# Redesigning a minibinder against an Enterococcus phosphoribohydrolase

Target sequence: MRIAVYCGAHMGSDPAYQAAAKDLGHWIVQHNYELVYGGSKLGLMGVIADSVLSAGGSVIGIIPEFLRVQERVHTGLTRLITVNDLDERKKAMMAYADVCLALPGGVGTLEEITEAFSWARVGQNNNPCIFFDVNEYYFPLQHFFDQMVEQAFLSKEDRERVLFSNSLAEIDKFIHTKK

Starting binder: SLAERLADLMRRLDDKGIEVEAARAYYMYKKAGPEGEEGARAPKARFKRLLREEKELIEQVLEVKALQ

Co-folded model of the target and the binder:
Amino acid sequence: MRIAVYCGAHMGSDPAYQAAAKDLGHWIVQHNYELVYGGSKLGLMGVIADSVLSAGGSVIGIIPEFLRVQERVHTGLTRLITVNDLDERKKAMMAYADVCLALPGGVGTLEEITEAFSWARVGQNNNPCIFFDVNEYYFPLQHFFDQMVEQAFLSKEDRERVLFSNSLAEIDKFIHTKK
Amino acid sequence: SLAERLADLMRRLDDKGIEVEAARAYYMYKKAGPEGEEGARAPKARFKRLLREEKELIEQVLEVKALQ
Repeated sequence: MRIAVYCGAHMGSDPAYQAAAKDLGHWIVQHNYELVYGGSKLGLMGVIADSVLSAGGSVIGIIPEFLRVQERVHTGLTRLITVNDLDERKKAMMAYADVCLALPGGVGTLEEITEAFSWARVGQNNNPCIFFDVNEYYFPLQHFFDQMVEQAFLSKEDRERVLFSNSLAEIDKFIHTKK
Repeated sequence: SLAERLADLMRRLDDKGIEVEAARAYYMYKKAGPEGEEGARAPKARFKRLLREEKELIEQVLEVKALQ
């Protein structure tokens, strides 16, 4: 099973974000899963990639050609997949993976995971979508998704296609129930 | 079945990704060589063609996933 992890090139303000990225990496290896990610050595991207590699796991990096020439690529990856642009990276990450998961991150992370979720709503992506809700980072968004249901902009059925959780055990159960 | 189609497409996509990476490496090798850009023209064309084939496989995988 391949887990696509979306996160940014920054560490964020709370050391819990780095700790969660490390724990997620160990969880991936413990279950014989594989990491699929954006290929960078920076920030939380670097933290999760290093966590998986140091535990003896497999890491697939997906990176557009123009970023490879800028030498931001993690050089220790198990596999490196080159694509033409950022749009193809988003599609490739969904295609190569069985699960889409977001660590805490900024607008780019949010764009990536919500695109995967939006495609799931219209039947264009069957991958389970998860927000890894470290220290309630995603609580405002979870509340807003629930508000979308209350205001009839999102059905209850579609809302149930995404999980907000800080528990890897709950996440593991969710991805096996939805597959 | 759809599951068998998806497994076959994923295998083909995995193989294509390896082929793209090898073609990129060869293109970069020729570009850095004594003939420079001229020596790298055919390798570049092959690398670009394989990238297009990879994109097509990615889209086929997503189409099959959408049917599940």

The target was cytokinin riboside 5'-monophosphate phosphoribohydrolase from Enterococcus, and the design was a 68-residue minibinder. The structures and binding effects described here, however plausible, were computed rather than measured.

The site combined a target strand, R79 to V83, with neighbouring helices. On binder helix 1, M10 and L13 rested against target Y96, D14 formed salt bridges with target R2 and R79, and E21 and R24 paired with target R68 and E65, respectively. Binder helix 2 ran past the strand and along target residues E88 to A95, reaching W119 and Q124.

## 1. D14R and I58M

With D14R and I58M, predicted binding dropped sharply from the starting design. Binder D14 had paired with target R2 and R79, and binder I58 had leaned on target K91 and A92. The variant could not be placed reliably. An arginine facing arginines suggests repulsion, though the methionine may have contributed.

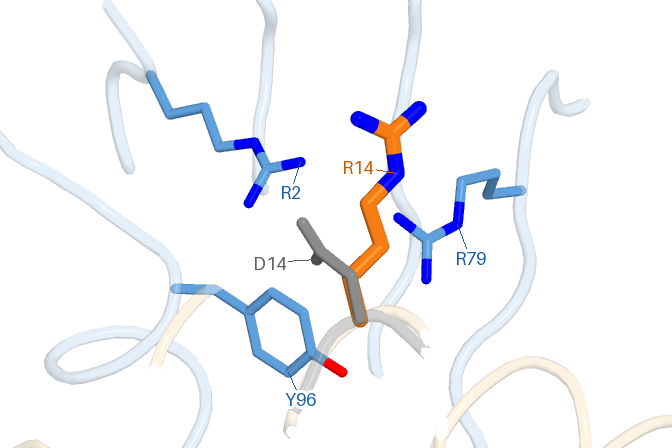
D14R laid onto the earlier pose near target R2, R79 and Y96, with the old side chain gray, the new one orange and target residues blue. Throughout, dashed lines are the polar contacts of just the one model drawn; the discussion ignores those that don't recur across predictions.

## 2. D14P and Q68K

The variant carrying D14P and Q68K was predicted to bind on par with the current lead, still the starting design. Proline traded the aspartate's salt bridges for packing against target Y96, while binder residue 68 only grazed target N126 either way. Those bridges therefore looked replaceable. Neither mutation was kept.

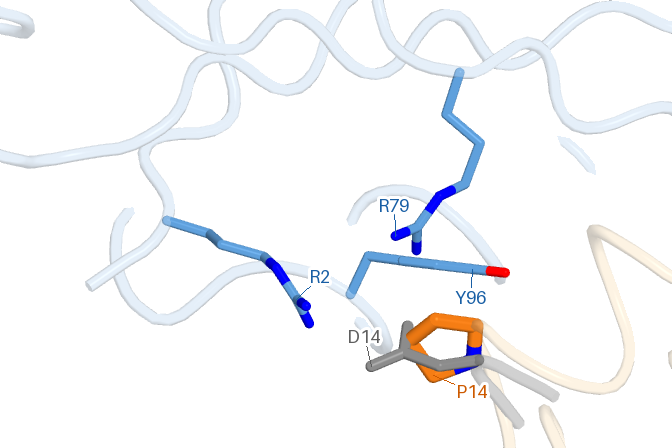
D14P beside target R2, R79 and Y96.

## 3. E54R

Engineered into the current lead, E54R greatly loosened modelled binding. The glutamate had only brushed target I81, T82 and V83, whereas arginine hydrogen-bonded to the T82 backbone. Elsewhere, binder R24 gained packing on target T82, but it and binder F47 lost theirs on target E65, and binder L51 left target V83. Accommodating the long, charged side chain may have disturbed these neighbours.

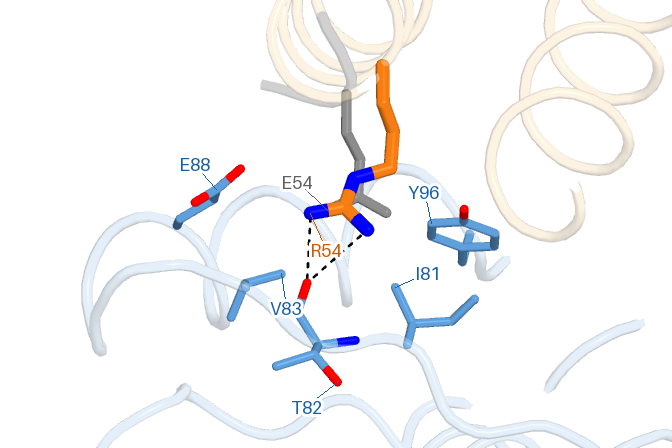
E54R with target I81, T82, V83, E88 and Y96.

## 4. G17R

Set against the current lead, G17R was far inferior in predicted binding. The glycine on binder helix 1 had made faint contact with target I81, and with arginine no dependable complex emerged. There was probably too little room for such a large side chain.

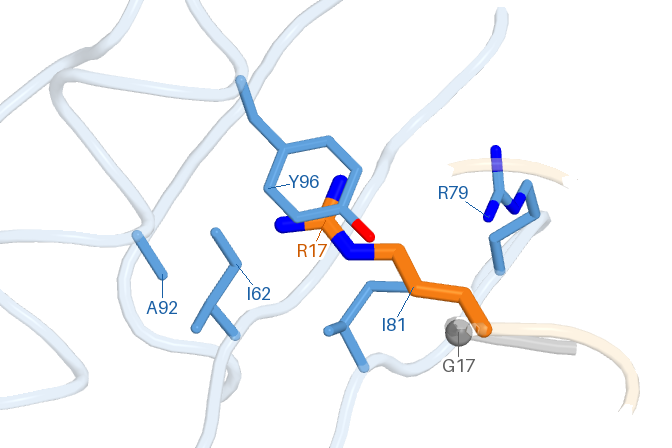
G17R laid onto the earlier pose among target I62, R79, I81, A92 and Y96.

## 5. I18L

I18L came out roughly equivalent to the current lead in the predictions. Isoleucine had skimmed target R79, and leucine settled against it. The closer contact brought no clear benefit, so the binder kept I18.

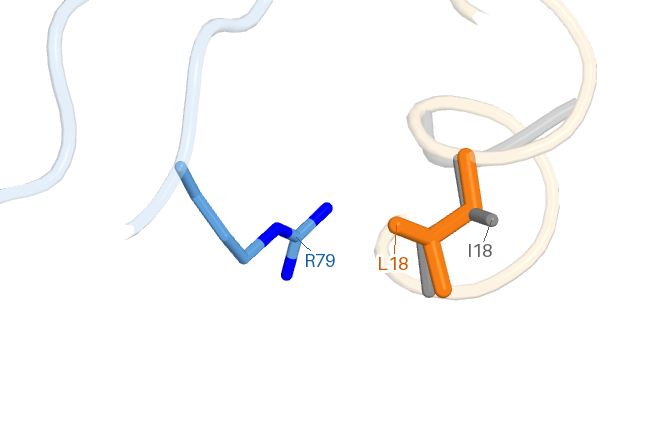
I18L next to target R79.

## 6. G17H

Given G17H, expected binding fell steeply. Where glycine had sat at the edge of target I81, histidine left the binder without a trustworthy pose. Histidine is mostly uncharged, so bulk seemed the likeliest problem it shared with arginine.

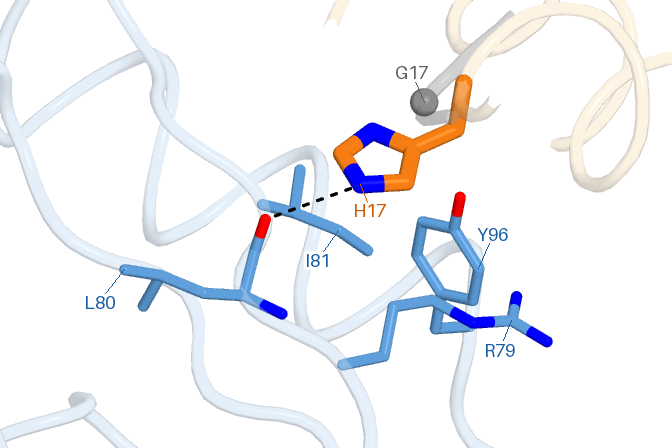
G17H with target R79, L80, I81 and Y96.

## 7. E54Q

The E54Q variant was predicted to bind more tightly and became the current lead. Glutamine turned a glancing contact with the target strand into a hydrogen bond to the backbone of T82. Its amide can donate a hydrogen bond, which a charged glutamate cannot. Arginine had also bonded there and fared badly, however, so the gain may have come from removing charge without adding bulk.

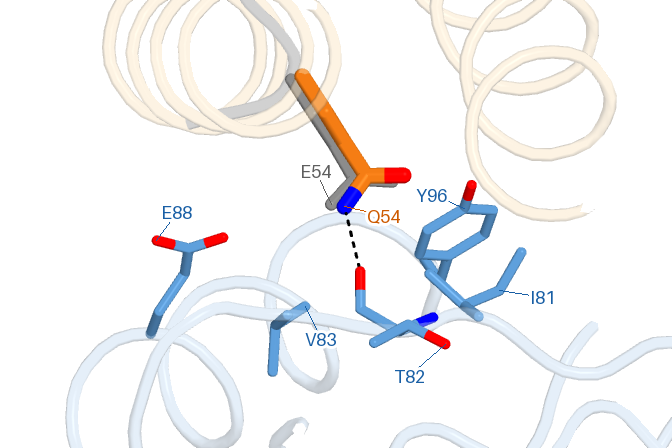
E54Q alongside target I81, T82, V83, E88 and Y96.

## 8. L13R

Introducing L13R into the current lead severely weakened computed binding. Binder L13 had lain against target Y96, and the variant had no reliable placement. Leucine suits an aromatic neighbour, and arginine plausibly forced a charge into that nonpolar patch.

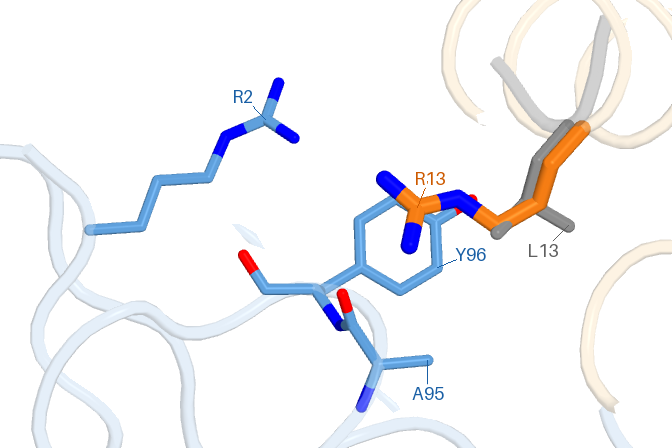
L13R laid onto the earlier pose near target R2, A95 and Y96.

## 9. G17V and R24D

Compared with the current lead, the G17V and R24D variant showed inferior predicted binding. Valine packed against target I81, while binder residue 24 swapped its packing and salt bridge with target E65 for a bridge to target R68. Binder E21 lost its own bridge to R68 and its contact with target L80, and binder D14 lost its bridge to target R2.

New contacts, including bridges from binder K48 and E59 to target E65 and K91, did not compensate. Competition for R68 or crowding by valine could each explain the decline.

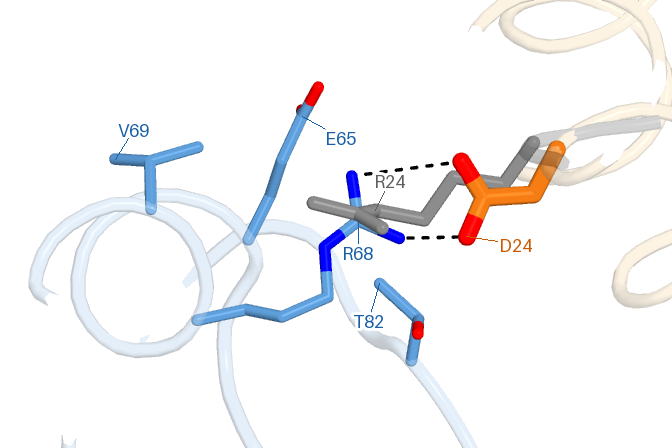
R24D with target E65, R68, V69 and T82.

## 10. F47Y and K65S

F47Y with K65S was computed to be much worse than the current lead. Binder F47 had rested on target E65, and binder K65 had hydrogen-bonded to the backbone of target M94, A95 and A97. No convincing complex emerged. Serine is probably too short to reach that helix end, but the tyrosine's effect could not be separated out.

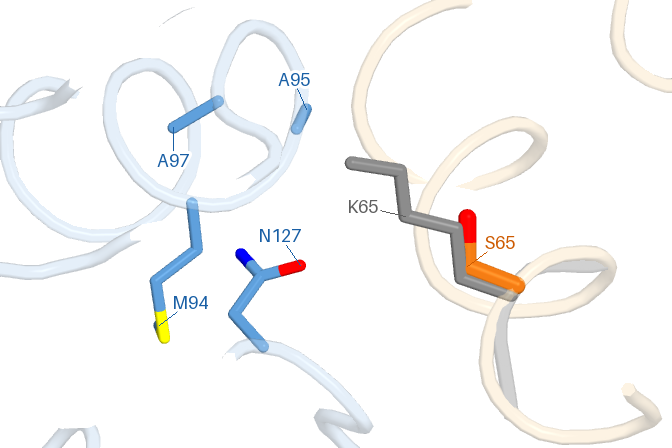
K65S laid onto the earlier pose by target M94, A95, A97 and N127.

## 11. G17A and Y26E

With G17A and Y26E, predicted binding rose, and both joined E54Q in the current lead. Alanine nestled against target I81, which glycine had hardly reached. Binder D14 gained a hydrogen bond to target Y96 and lost its bridge to target R2, while binder L51 lost contact with target N84.

Binder residue 26 made no lasting target contact in either form. A small, helix-friendly alanine filling a gap is thus an appealing explanation, although neither mutation was tested alone.

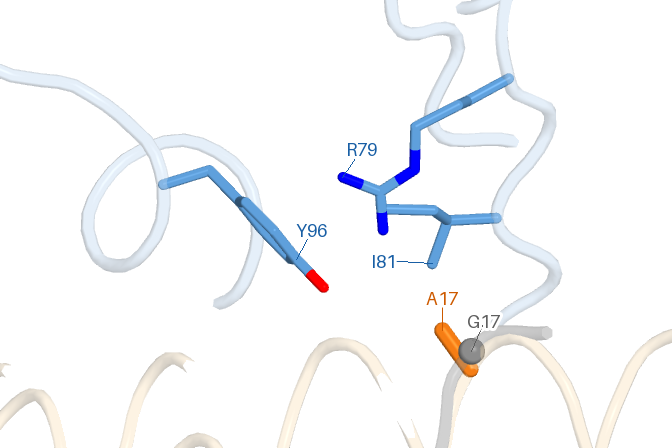
G17A near target R79, I81 and Y96.

## 12. Q54L

The Q54L variant was expected to bind about as well as the current lead. Leucine gave up the hydrogen bond to the target T82 backbone and only brushed the strand. This suggested that being uncharged mattered more here than the bond itself. The binder kept Q54.

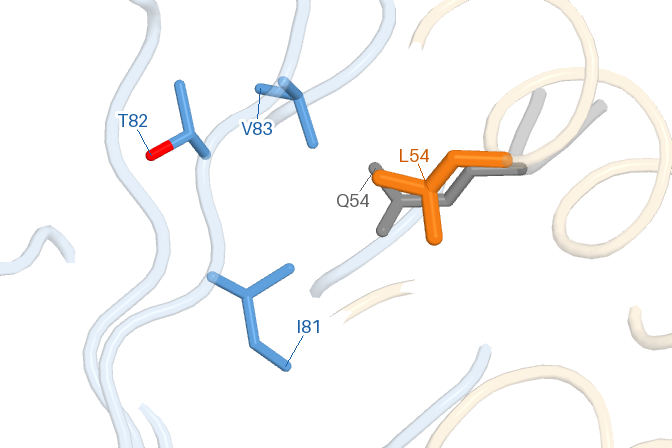
Q54L beside target I81, T82 and V83.

## 13. L13E and Q54V

Built into the current lead, L13E and Q54V loosened predicted binding considerably. Glutamate still met target Y96 and also reached target I81, while valine lost the bond to the target T82 backbone. Binder L51 and I58 gained some packing, but binder A17 left I81, and binder D14 and E21 lost hydrogen bonds to Y96 and the T82 backbone, respectively. Since leucine had been tolerated at 54, the charge at 13 was the likelier cause, though unproven.

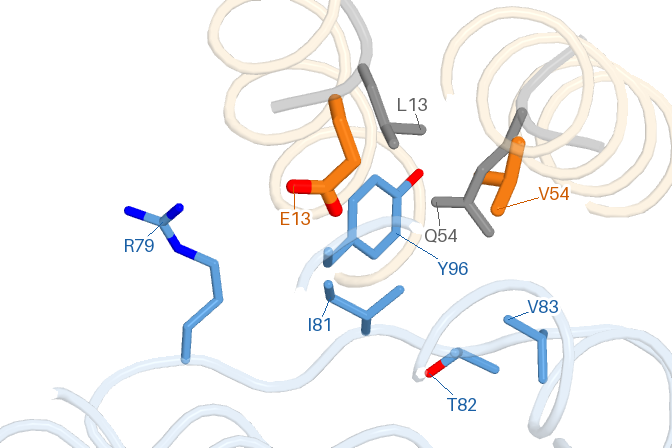
L13E and Q54V with target R79, I81, T82, V83 and Y96.

## 14. M10V

Against the current lead, M10V was inferior in modelled binding. Methionine had reached target Y96, whereas the shorter valine merely grazed target R2. Binder D14 also lost its hydrogen bond to Y96, although binder L51 regained target N84. Leaving the tyrosine less covered probably accounted for the loss.

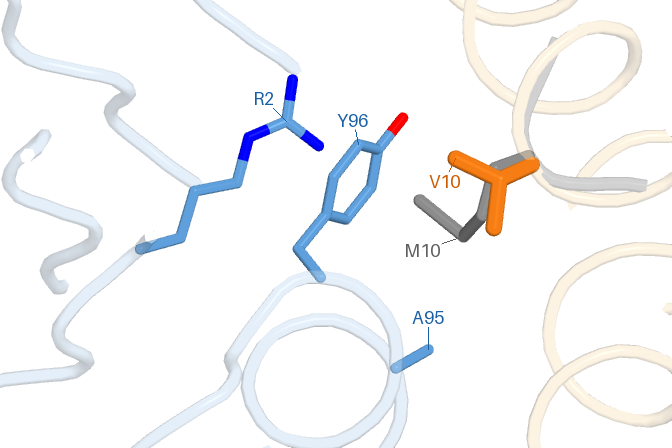
M10V near target R2, A95 and Y96.

## 15. I18A and Q54K

I18A with Q54K came out far worse than the current lead in the predictions. Binder residue 18 had no persistent target contact before or after. Lysine kept the bond to the target T82 backbone and added packing on target I81, so the contacts did not explain the result. It echoed the earlier arginine at 54, though I18A may have played a part.

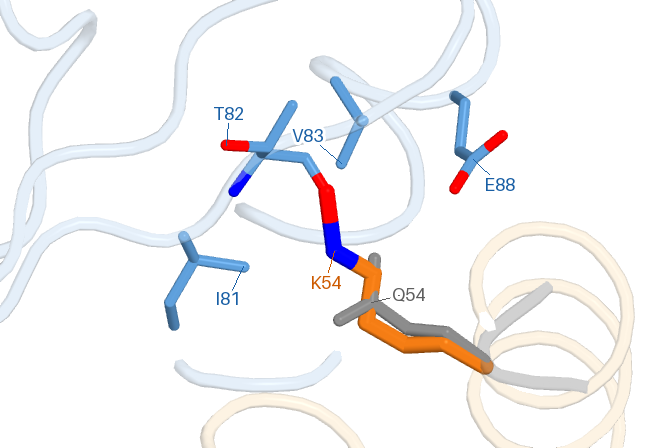
Q54K with target I81, T82, V83 and E88.

## 16. Q54R and L62E

Given Q54R and L62E, computed binding plunged. Binder Q54 had bonded to target T82, and binder L62 had sat among target K91, M94, A95 and W119. The variant had no credible pose. Either mutation could have been responsible: arginine at 54 had already fared poorly alone, and glutamate is a poor match for a largely nonpolar pocket.

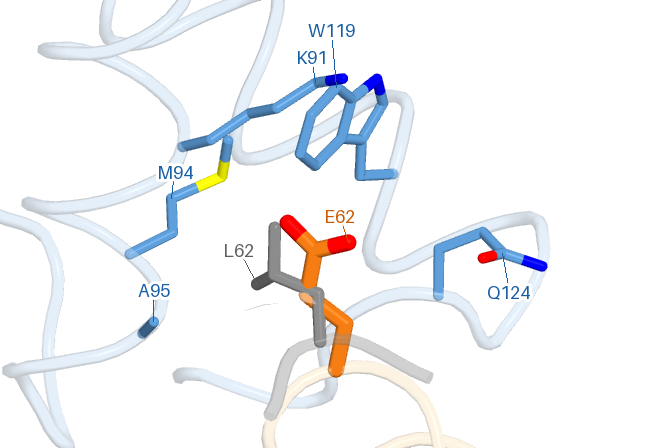
L62E among target K91, M94, A95, W119 and Q124.

## 17. M10I and K65V

The M10I and K65V variant was predicted to bind much more loosely than the current lead. Isoleucine kept contact with target Y96 and added target A95. Valine touched target W119 but gave up the lysine's hydrogen bonds to target M94, A95, A97 and N126, and binder E21 lost its bond to the target T82 backbone. Losing the lysine looked costly, although it was never replaced on its own.

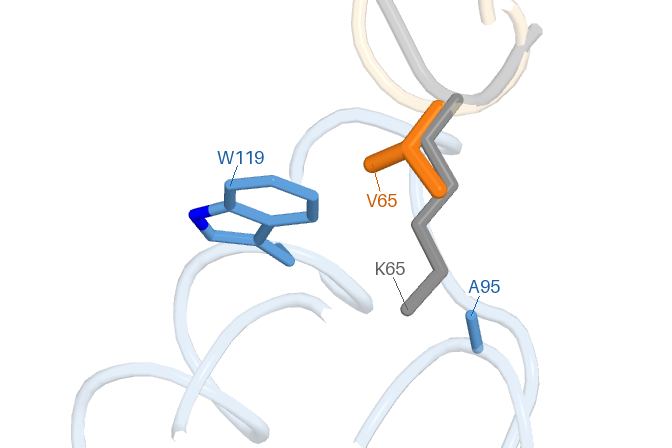
K65V by target A95 and W119, with the old binder laid onto the new pose.

## 18. D14N and Q54E

Set beside the current lead, the D14N and Q54E variant had inferior predicted binding. Asparagine hydrogen-bonded to target R79 and Y96 but lacked the salt bridge to R79. Glutamate lost the bond to target T82 and sat near the similarly charged target E88. That repulsion fitted the earlier gain from E54Q, though D14N may have added to the loss.

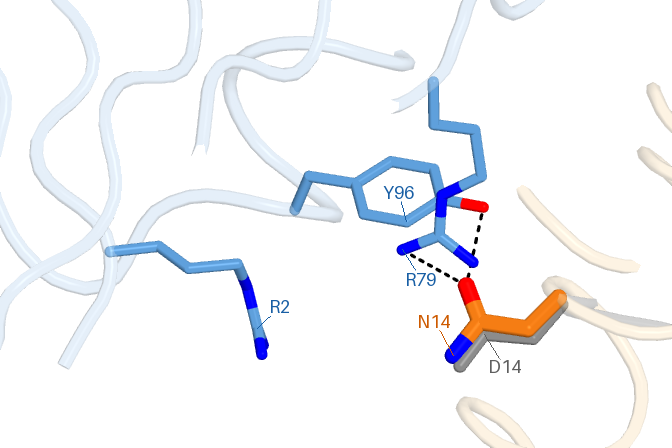
D14N beside target R2, R79 and Y96.

## The final design and what the target wants

The best design was variant 11, which carried G17A, Y26E and E54Q. It was predicted to bind far better than the start, with a confidently modelled interface.

Final binder: SLAERLADLMRRLDDKAIEVEAARAEYMYKKAGPEGEEGARAPKARFKRLLREQKELIEQVLEVKALQ

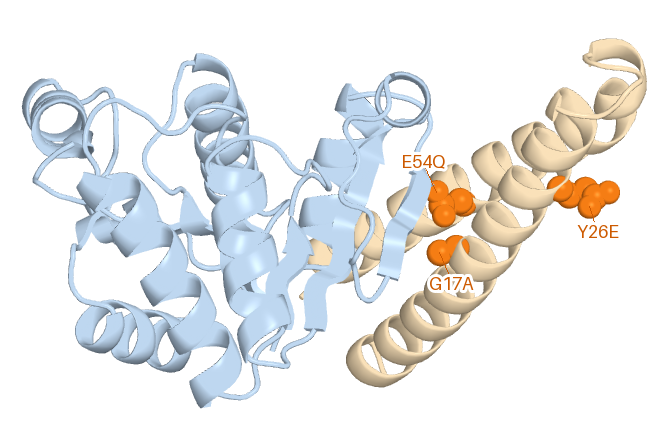
The final complex, with the target pale blue, the binder pale orange and the side chains changed by G17A, Y26E and E54Q as orange spheres.

On binder helix 1, the predictions favored nonpolar side chains against target Y96: methionine over valine at 10, and leucine over charged residues at 13. Position 17 needed to stay small beside target I81, with alanine in the best design and arginine and histidine strongly disfavored. Binder E21 and R24 supplied complementary charges for target R68 and E65. Binder D14 suited target R79 but appeared replaceable, although arginine there looked risky.

On binder helix 2, the predictions favored an uncharged residue at 54, with glutamine and leucine about equal, glutamate worse and positive charge apparently worst. They also supported keeping hydrophobic I58 and L62 against the target helix, and K65 reaching the backbone at its end, though that evidence came only from paired mutations. The changes to avoid were bulk at 17, charge at 54 or in the nonpolar patches, and side chains too short to reach their partners at 10 and probably 65.